# Swapping side chains on a nanobody against a head-tail adaptor protein

We start with a nanobody that sat with all three of its binding loops against its target, the head-tail adaptor protein of an unclassified Brevundimonas. Every structure and outcome here was computed, and nothing was measured.

The target: MPGAGELRNRVRFDQRGEDDNGDPLGDWEPGKTVWTQVKWLRGSEAAVSQRLEGKQPVALVIRTSAAARLIGPGFRAVAISGRDVVAGTEFNITAVSPAKEAGFIDILAVAGQAAG

The starting binder: QVQLVESGGGLVQAGGSLRLSCAASGRTSSIRVTGWFRQAPGKEREIVGAIYLLSEDTYYADSVRGRVTISRDYAQNTVYLQMNSLKPEDTAVYYCAAARRYRKEPQTSPSDYDYWGQGTQVTVSS

Folding the sequences together gives this model.
Amino acid sequence: MPGAGELRNRVRFDQRGEDDNGDPLGDWEPGKTVWTQVKWLRGSEAAVSQRLEGKQPVALVIRTSAAARLIGPGFRAVAISGRDVVAGTEFNITAVSPAKEAGFIDILAVAGQAAG
Amino acid sequence: QVQLVESGGGLVQAGGSLRLSCAASGRTSSIRVTGWFRQAPGKEREIVGAIYLLSEDTYYADSVRGRVTISRDYAQNTVYLQMNSLKPEDTAVYYCAAARRYRKEPQTSPSDYDYWGQGTQVTVSS
Repeated sequence: MPGAGELRNRVRFDQRGEDDNGDPLGDWEPGKTVWTQVKWLRGSEAAVSQRLEGKQPVALVIRTSAAARLIGPGFRAVAISGRDVVAGTEFNITAVSPAKEAGFIDILAVAGQAAG
Repeated sequence: QVQLVESGGGLVQAGGSLRLSCAASGRTSSIRVTGWFRQAPGKEREIVGAIYLLSEDTYYADSVRGRVTISRDYAQNTVYLQMNSLKPEDTAVYYCAAARRYRKEPQTSPSDYDYWGQGTQVTVSS
């Protein structure tokens, strides 16, 4: 259950524009940095497959807001700081769902190496 | 398929203030950057400033720096241009414009923008 103490990482959610076909257009626009709970997922068959491909599945939990409701597959997340992340780690968002606890959303993503 | 409508133009004395509005409708979720431009008679359209949708960072042209502020009402899909300490040389038709593309470099050229409003006249009397 995410309380204020559980949201202890700073994560920025960036967006990229789309052309008429829905393909990416332009650079990543940096968004606002928000307090985020980072839950590293392990033990599932999908999680193991992604780790073999050099990806790490995660759940990013944030409070609901008007801006948060816009987050979807056209976004990425970037770790800024926190106890549970390496700064600079990029997360490719794969899905968004309501969290079990009201007032929060779960953002499913995969982490790769921080860009060099 | 985005429509932009400017409002708030008019006649104002030098030293006065005006706030222009740019209301967006249609597929507004595709907009990443909103810019304000102006065109005085016989001159080319020039940037006044821009606001980036996600970060709300702003850019202002040197000719207006310190006298204008761009802000956004996220809920109403409206961008504002607050102009203070107006001068006769600010007299122009003011346009809002919107772009689907974000670029790290300031988007100061009219060709960077995909959608345009009809313009609103601002006249500053001496």

In the binder's CDR1, R32 lay on target Q15 and G17. In CDR2, L54 nestled among target D14, Q15, E29, G31 and F75, while E56 formed a salt bridge with target K32. CDR3 ran along target L25 to P30, and its R100 paired with target D20. Each trial was built on, and compared with, the best design so far, which I'll call the template.

## Trial 1: R32K, L54I and S55T

Binder R32 had rested on target Q15 and G17, L54 had reached target F75, and S55 had grazed target E29, P30 and K32. Together, these mutations severely compromised predicted affinity. No reliable pose emerged, so although each swap looked conservative, we can't assign blame from this trial alone.

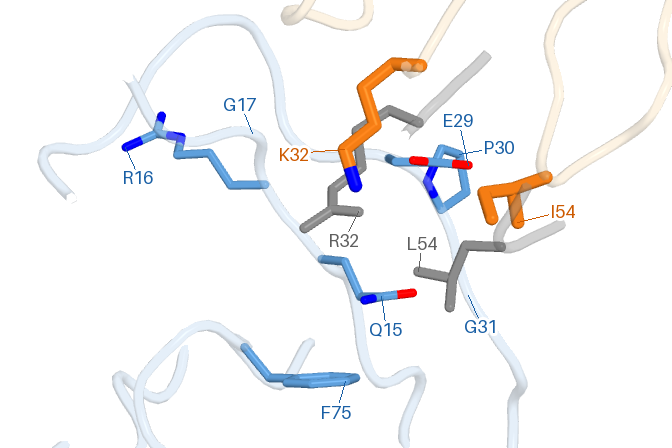
L54I and R32K near target Q15, G17, E29 and F75, with old side chains gray, new ones orange and target residues blue. Only one of the repeated predictions is pictured each time, with dashes for its possible hydrogen bonds; the discussion ignores those that don't recur across predictions.

## Trial 2: S55T

Here the binder's serine beside target E29, P30 and K32 was changed alone. The S55T variant was predicted to bind far worse, again without a dependable pose. Threonine branches close to the backbone, which may have disturbed this version of the loop, but serine's slight contacts don't explain so large a loss.

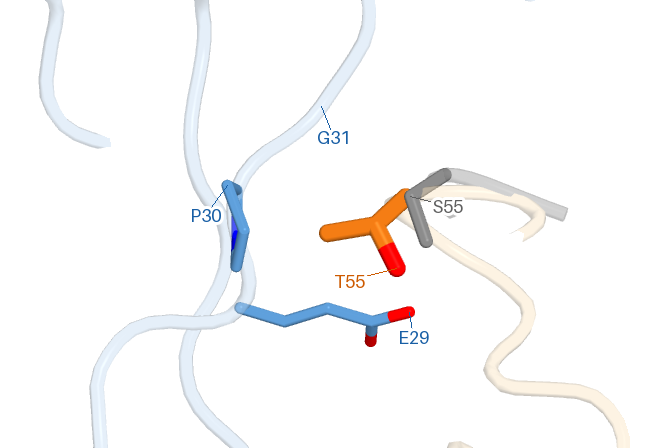
S55T laid onto the earlier pose, beside target E29, P30 and G31.

## Trial 3: R103Q

Over in CDR3, R103 had only brushed target D27. With R103Q, the modelled binder engaged the target about as before, and the template stayed. Glutamine brushed the same aspartate, suggesting that the positive charge had contributed little.

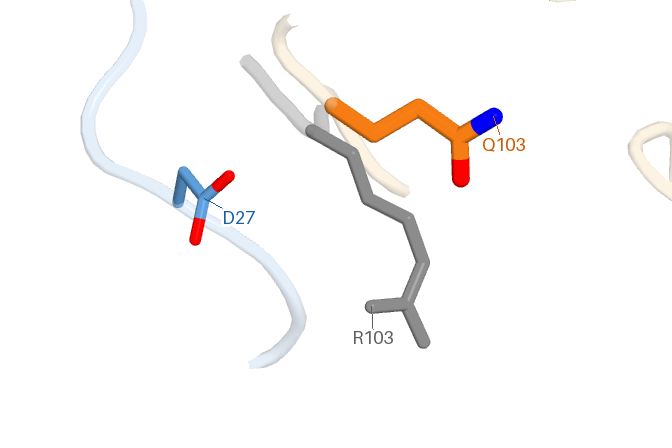
R103Q beside target D27.

## Trial 4: R103S

The same arginine at the edge of target D27 was then cut back to serine. In this model, R103S appeared to leave binding no better or worse, and it wasn't kept. The faint contact persisted, so length seemed to matter as little as charge.

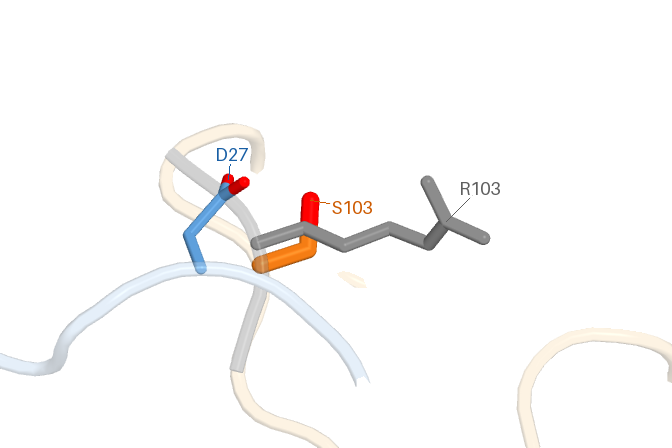
R103S beside target D27.

## Trial 5: L53G

Next, CDR2 residue L53, which had skimmed target E29, lost its side chain. Predicted affinity was maintained, and the template stood. Glycine still skimmed that glutamate, so the leucine had probably buried little against the target.

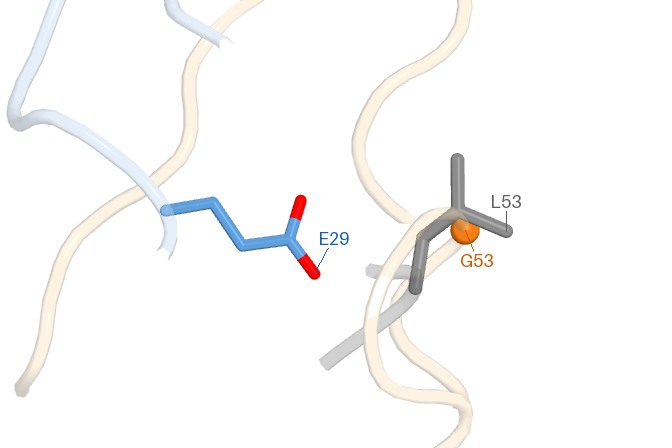
L53G beside target E29.

## Trial 6: R103S, K104R and Q107F

In CDR3, R103 had grazed target D27, K104 had leaned on it and made a backbone hydrogen bond, and Q107 had lacked any steady contact. These mutations compromised predicted affinity and left the pose uncertain. Since R103S alone was tolerated, suspicion fell on K104R, Q107F or the combination.

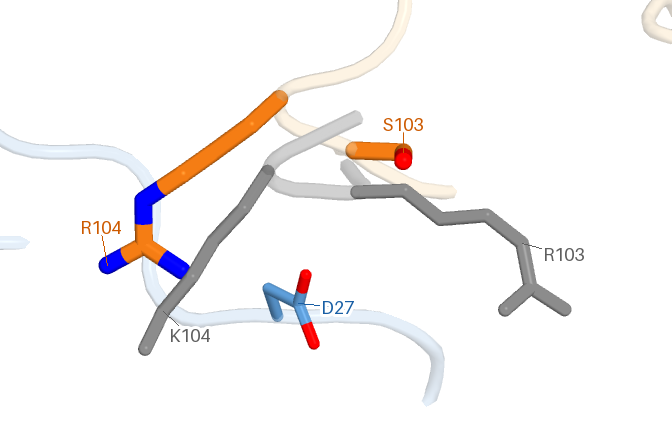
K104R and R103S near target D27.

## Trial 7: Y102H

Binder Y102, in CDR3, had stretched along target D27, W28, E29 and P30, its backbone hydrogen-bonded to that of D27. The Y102H variant was expected to bind far worse. It gave no trustworthy pose; perhaps the smaller, more polar ring couldn't cover that loop as tyrosine had.

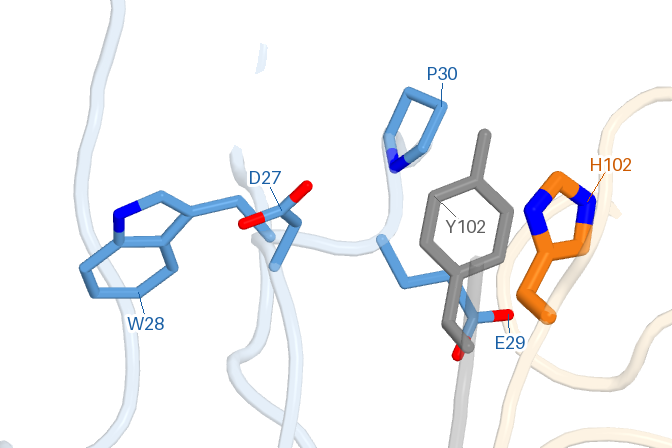
Y102H with target D27, W28, E29 and P30.

## Trial 8: L54W

Back in CDR2, L54 had sat among target D14, Q15, E29, G31 and F75. With L54W, the binder was predicted to engage the target more readily, and this became the template.

Tryptophan kept the backbone hydrogen bond to target E29, reached target F13, A67, L70 and I71, and hydrogen-bonded to the F13 backbone. Binder S55 also gained a hydrogen bond to target E29, though binder E105 came close to the like-charged target D27. The likely lesson is that the indole filled a hydrophobic hollow beyond leucine's reach while finding a partner for its NH.

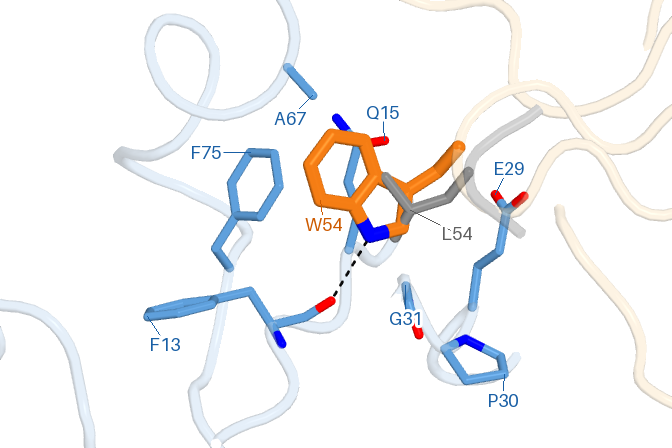
L54W among target F13, Q15, E29, G31, A67 and F75.

## Trial 9: Y102K

The binder's tyrosine lying along target D27 to P30 now became lysine. In this model, Y102K appeared to leave binding worse. Lysine kept the backbone bond to target D27 and added a hydrogen bond to the W28 backbone, but lay against E29 only. A flexible chain apparently couldn't replace the ring's broad surface.

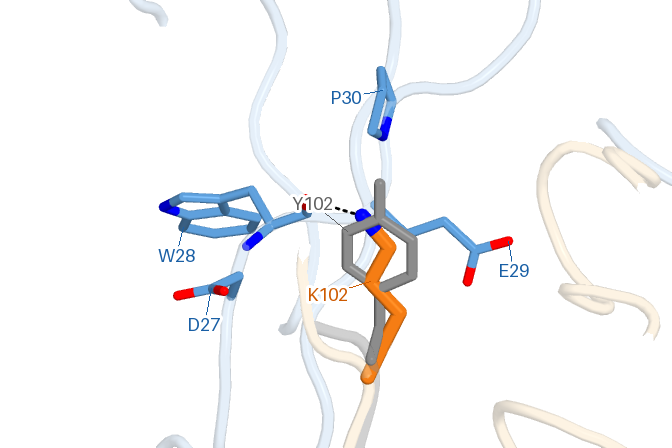
Y102K with target D27, W28, E29 and P30.

## Trial 10: L53P, S55V and R101L

Binder L53 had skimmed target E29, S55 had hydrogen-bonded to it, and R101 in CDR3 had rested on target L25. Computed affinity held steady, and the template was unchanged.

The pose shifted: proline met target L70, valine met G31, and leucine stayed on L25. Binder R32 gained a salt bridge to target E18, perhaps offsetting serine's lost bonds. Notice that valine branches as threonine does, so branching at position 55 was tolerable in some settings.

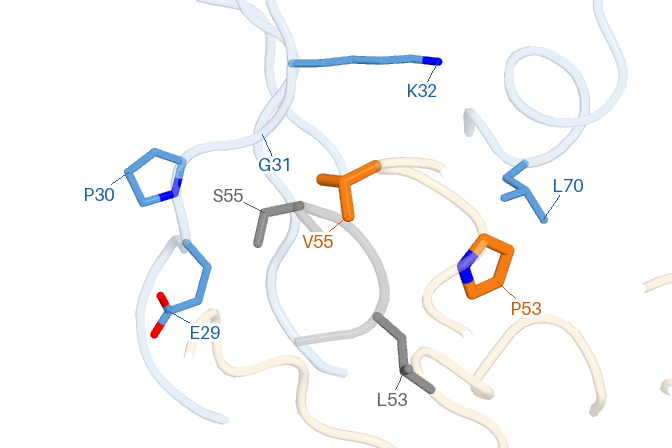
S55V and L53P near target E29, G31, K32 and L70.

## Trial 11: Y102N

Asparagine was next to replace the binder's ring over target D27 to P30. The Y102N mutation compromised predicted affinity. The backbone bond to target D27 survived and a hydrogen bond to E29 appeared, but the packing vanished. As with lysine, a polar contact seemed a poor trade for covered surface.

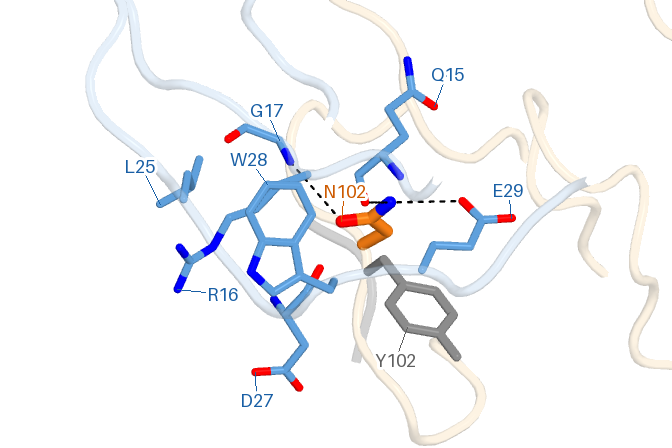
Y102N near target Q15, R16, D27, W28 and E29.

## Trial 12: R32F and S55Y

Binder R32 had lain on target Q15 and G17, and S55 had hydrogen-bonded to target E29. The double variant was predicted to bind worse. Phenylalanine covered target Q15 to G17, while tyrosine traded the E29 bonds for one to the P30 backbone. Binder Y102 lost its hold on target D27, so the added bulk may have displaced CDR3, though neither swap was isolated.

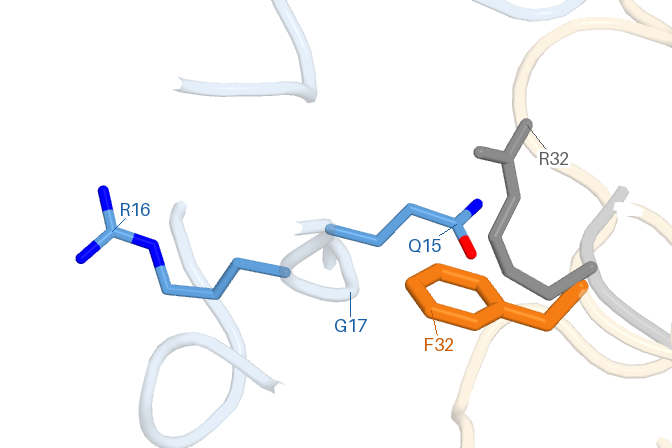
R32F near target Q15, R16 and G17, with the old binder laid onto the new pose.

## Trial 13: Y52N and S55Y

Both CDR2 residues had faced target E29, Y52 touching it lightly and S55 hydrogen-bonding to it. With these swaps, the modelled binder engaged the target far less readily. There was no credible pose to interpret. S55Y had now featured in both of the latest losses, but always with a partner.

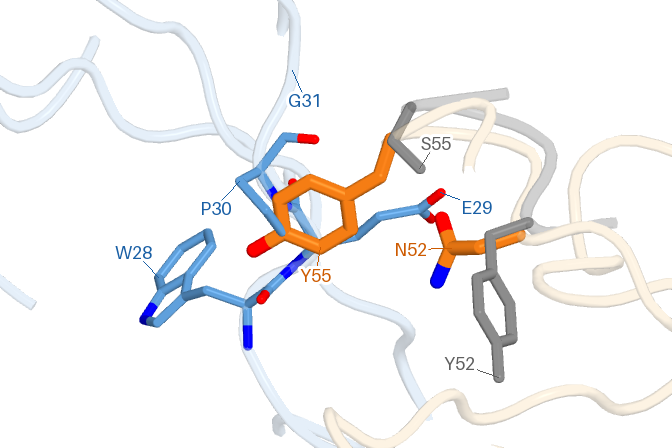
S55Y and Y52N laid onto the earlier pose, near target W28 to G31.

## Trial 14: R100I

In CDR3, R100 had made a salt bridge with target D20 and a hydrogen bond to the E18 backbone. In this model, R100I appeared to leave binding about the same, and arginine was retained. Isoleucine settled against target L25 instead, so hydrophobic contact may have compensated for the polar bonds.

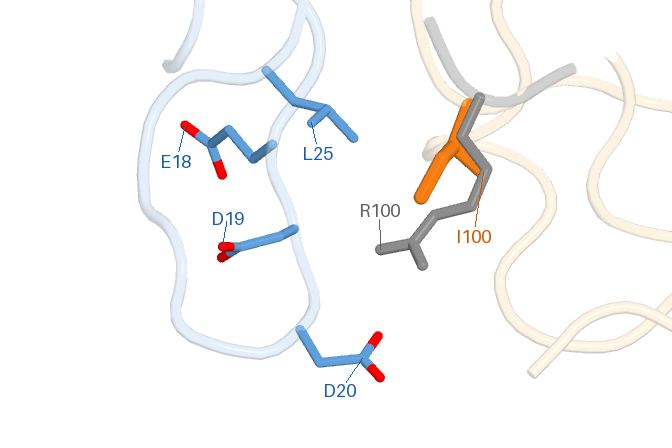
R100I with target E18, D19, D20 and L25.

## Trial 15: Y52K

Binder Y52, on the fringe of target E29, became lysine. Predicted affinity improved, and Y52K joined L54W in the template. Lysine also made only glancing contact with that glutamate, so the contacts don't explain the gain. Longer-range attraction between opposite charges is a plausible guess.

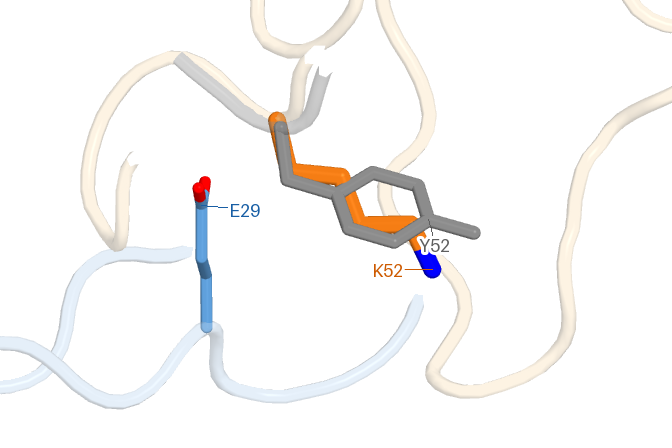
Y52K beside target E29.

## Trial 16: S29L, L53T and R103Q

Binder S29, in CDR1, had made no steady contact. L53 by now had a backbone hydrogen bond to target E29, and R103 still grazed target D27. These mutations boosted predicted affinity, and all three entered the template.

The binder repositioned, with leucine and threonine just reaching target L70 and glutamine making no lasting contact. Binder R27 and R32 gained salt bridges to target E18, and K52 closed on target E29 as W54 left it. The new seating probably mattered more than any new side chain's own contacts, and no single swap can take the credit.

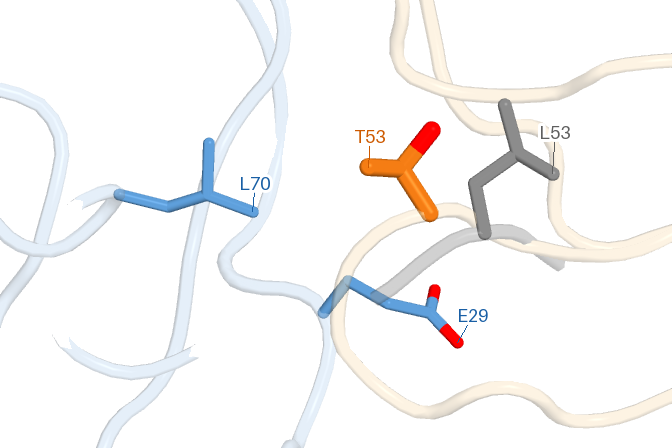
L53T with target E29 and L70.

## Trial 17: W54F

Binder W54 had been surrounded by target F13, Q15, G31, K32, A67, I71 and F75. The W54F variant was expected to bind worse, so tryptophan stayed. Phenylalanine occupied much the same hollow, but lost the hydrogen bonds to target F13 and K32 and the contacts with Q15 and A67. The site seemed to reward both the indole's size and its NH.

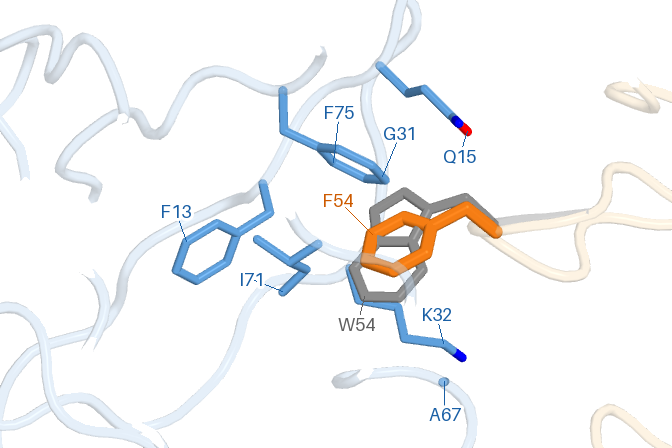
W54F among target F13, Q15, K32, A67, I71 and F75.

## Trial 18: E56D and Y102F

Binder E56 had paired with target K32. Y102, in the shifted pose, had covered target Q15, R16 and E29 and hydrogen-bonded to Q15. With both swaps, the binder was predicted to engage the target more readily, and both were kept.

Aspartate preserved the salt bridge, and phenylalanine preserved the packing without the hydrogen bond. That suggests the hydroxyl was dispensable, but the contacts don't reveal why the pair helped or which swap mattered.

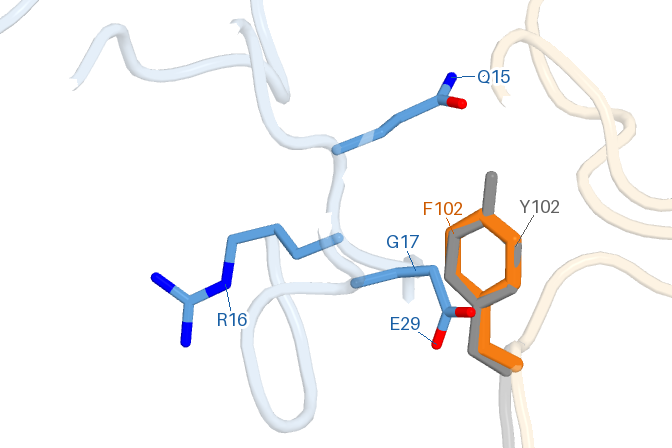
Y102F with target Q15, R16, G17 and E29.

## The design with S29L, Y52K, L53T, L54W, E56D, Y102F and R103Q

That last template was the best overall, with a confidently modelled interface and far better predicted binding than the start.

Its sequence: QVQLVESGGGLVQAGGSLRLSCAASGRTLSIRVTGWFRQAPGKEREIVGAIKTWSDDTYYADSVRGRVTISRDYAQNTVYLQMNSLKPEDTAVYYCAAARRFQKEPQTSPSDYDYWGQGTQVTVSS

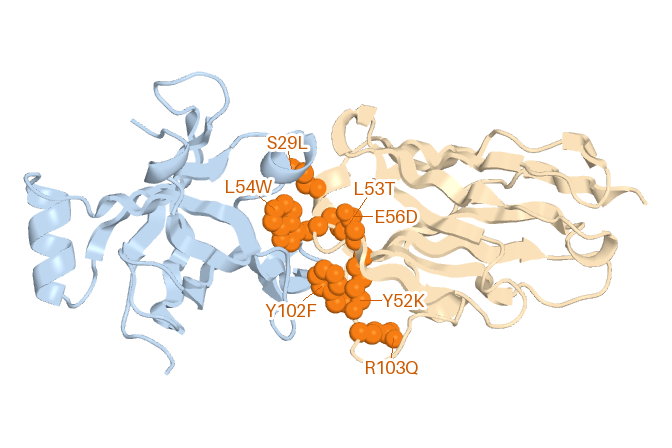
The whole final complex, with the target pale blue, the binder pale orange and side chains that differ from the start as orange spheres.

So what did this target want? The predictions favored tryptophan at binder position 54, set against target F13, V34, A67, I71 and F75 and bonded to the F13 backbone. They also favored a six-membered aromatic ring at 102, which ended up over target Q15, R16 and E29. The binder's framework Y74 added packing against the target helix at A66, A67 and L70.

Around those rings, the favored design matched charges: binder R27 and R32 with target E18, K52 with target E29, and D56 with target K32. Binder R100 paired with target D20, though isoleucine was tolerated there, and positions 53 and 103 accepted varied side chains.

The predictions argued against shrinking binder position 54 or putting histidine, lysine or asparagine at 102. They also favored leaving serine at 55, where a single added methyl group was enough to upset the starting design.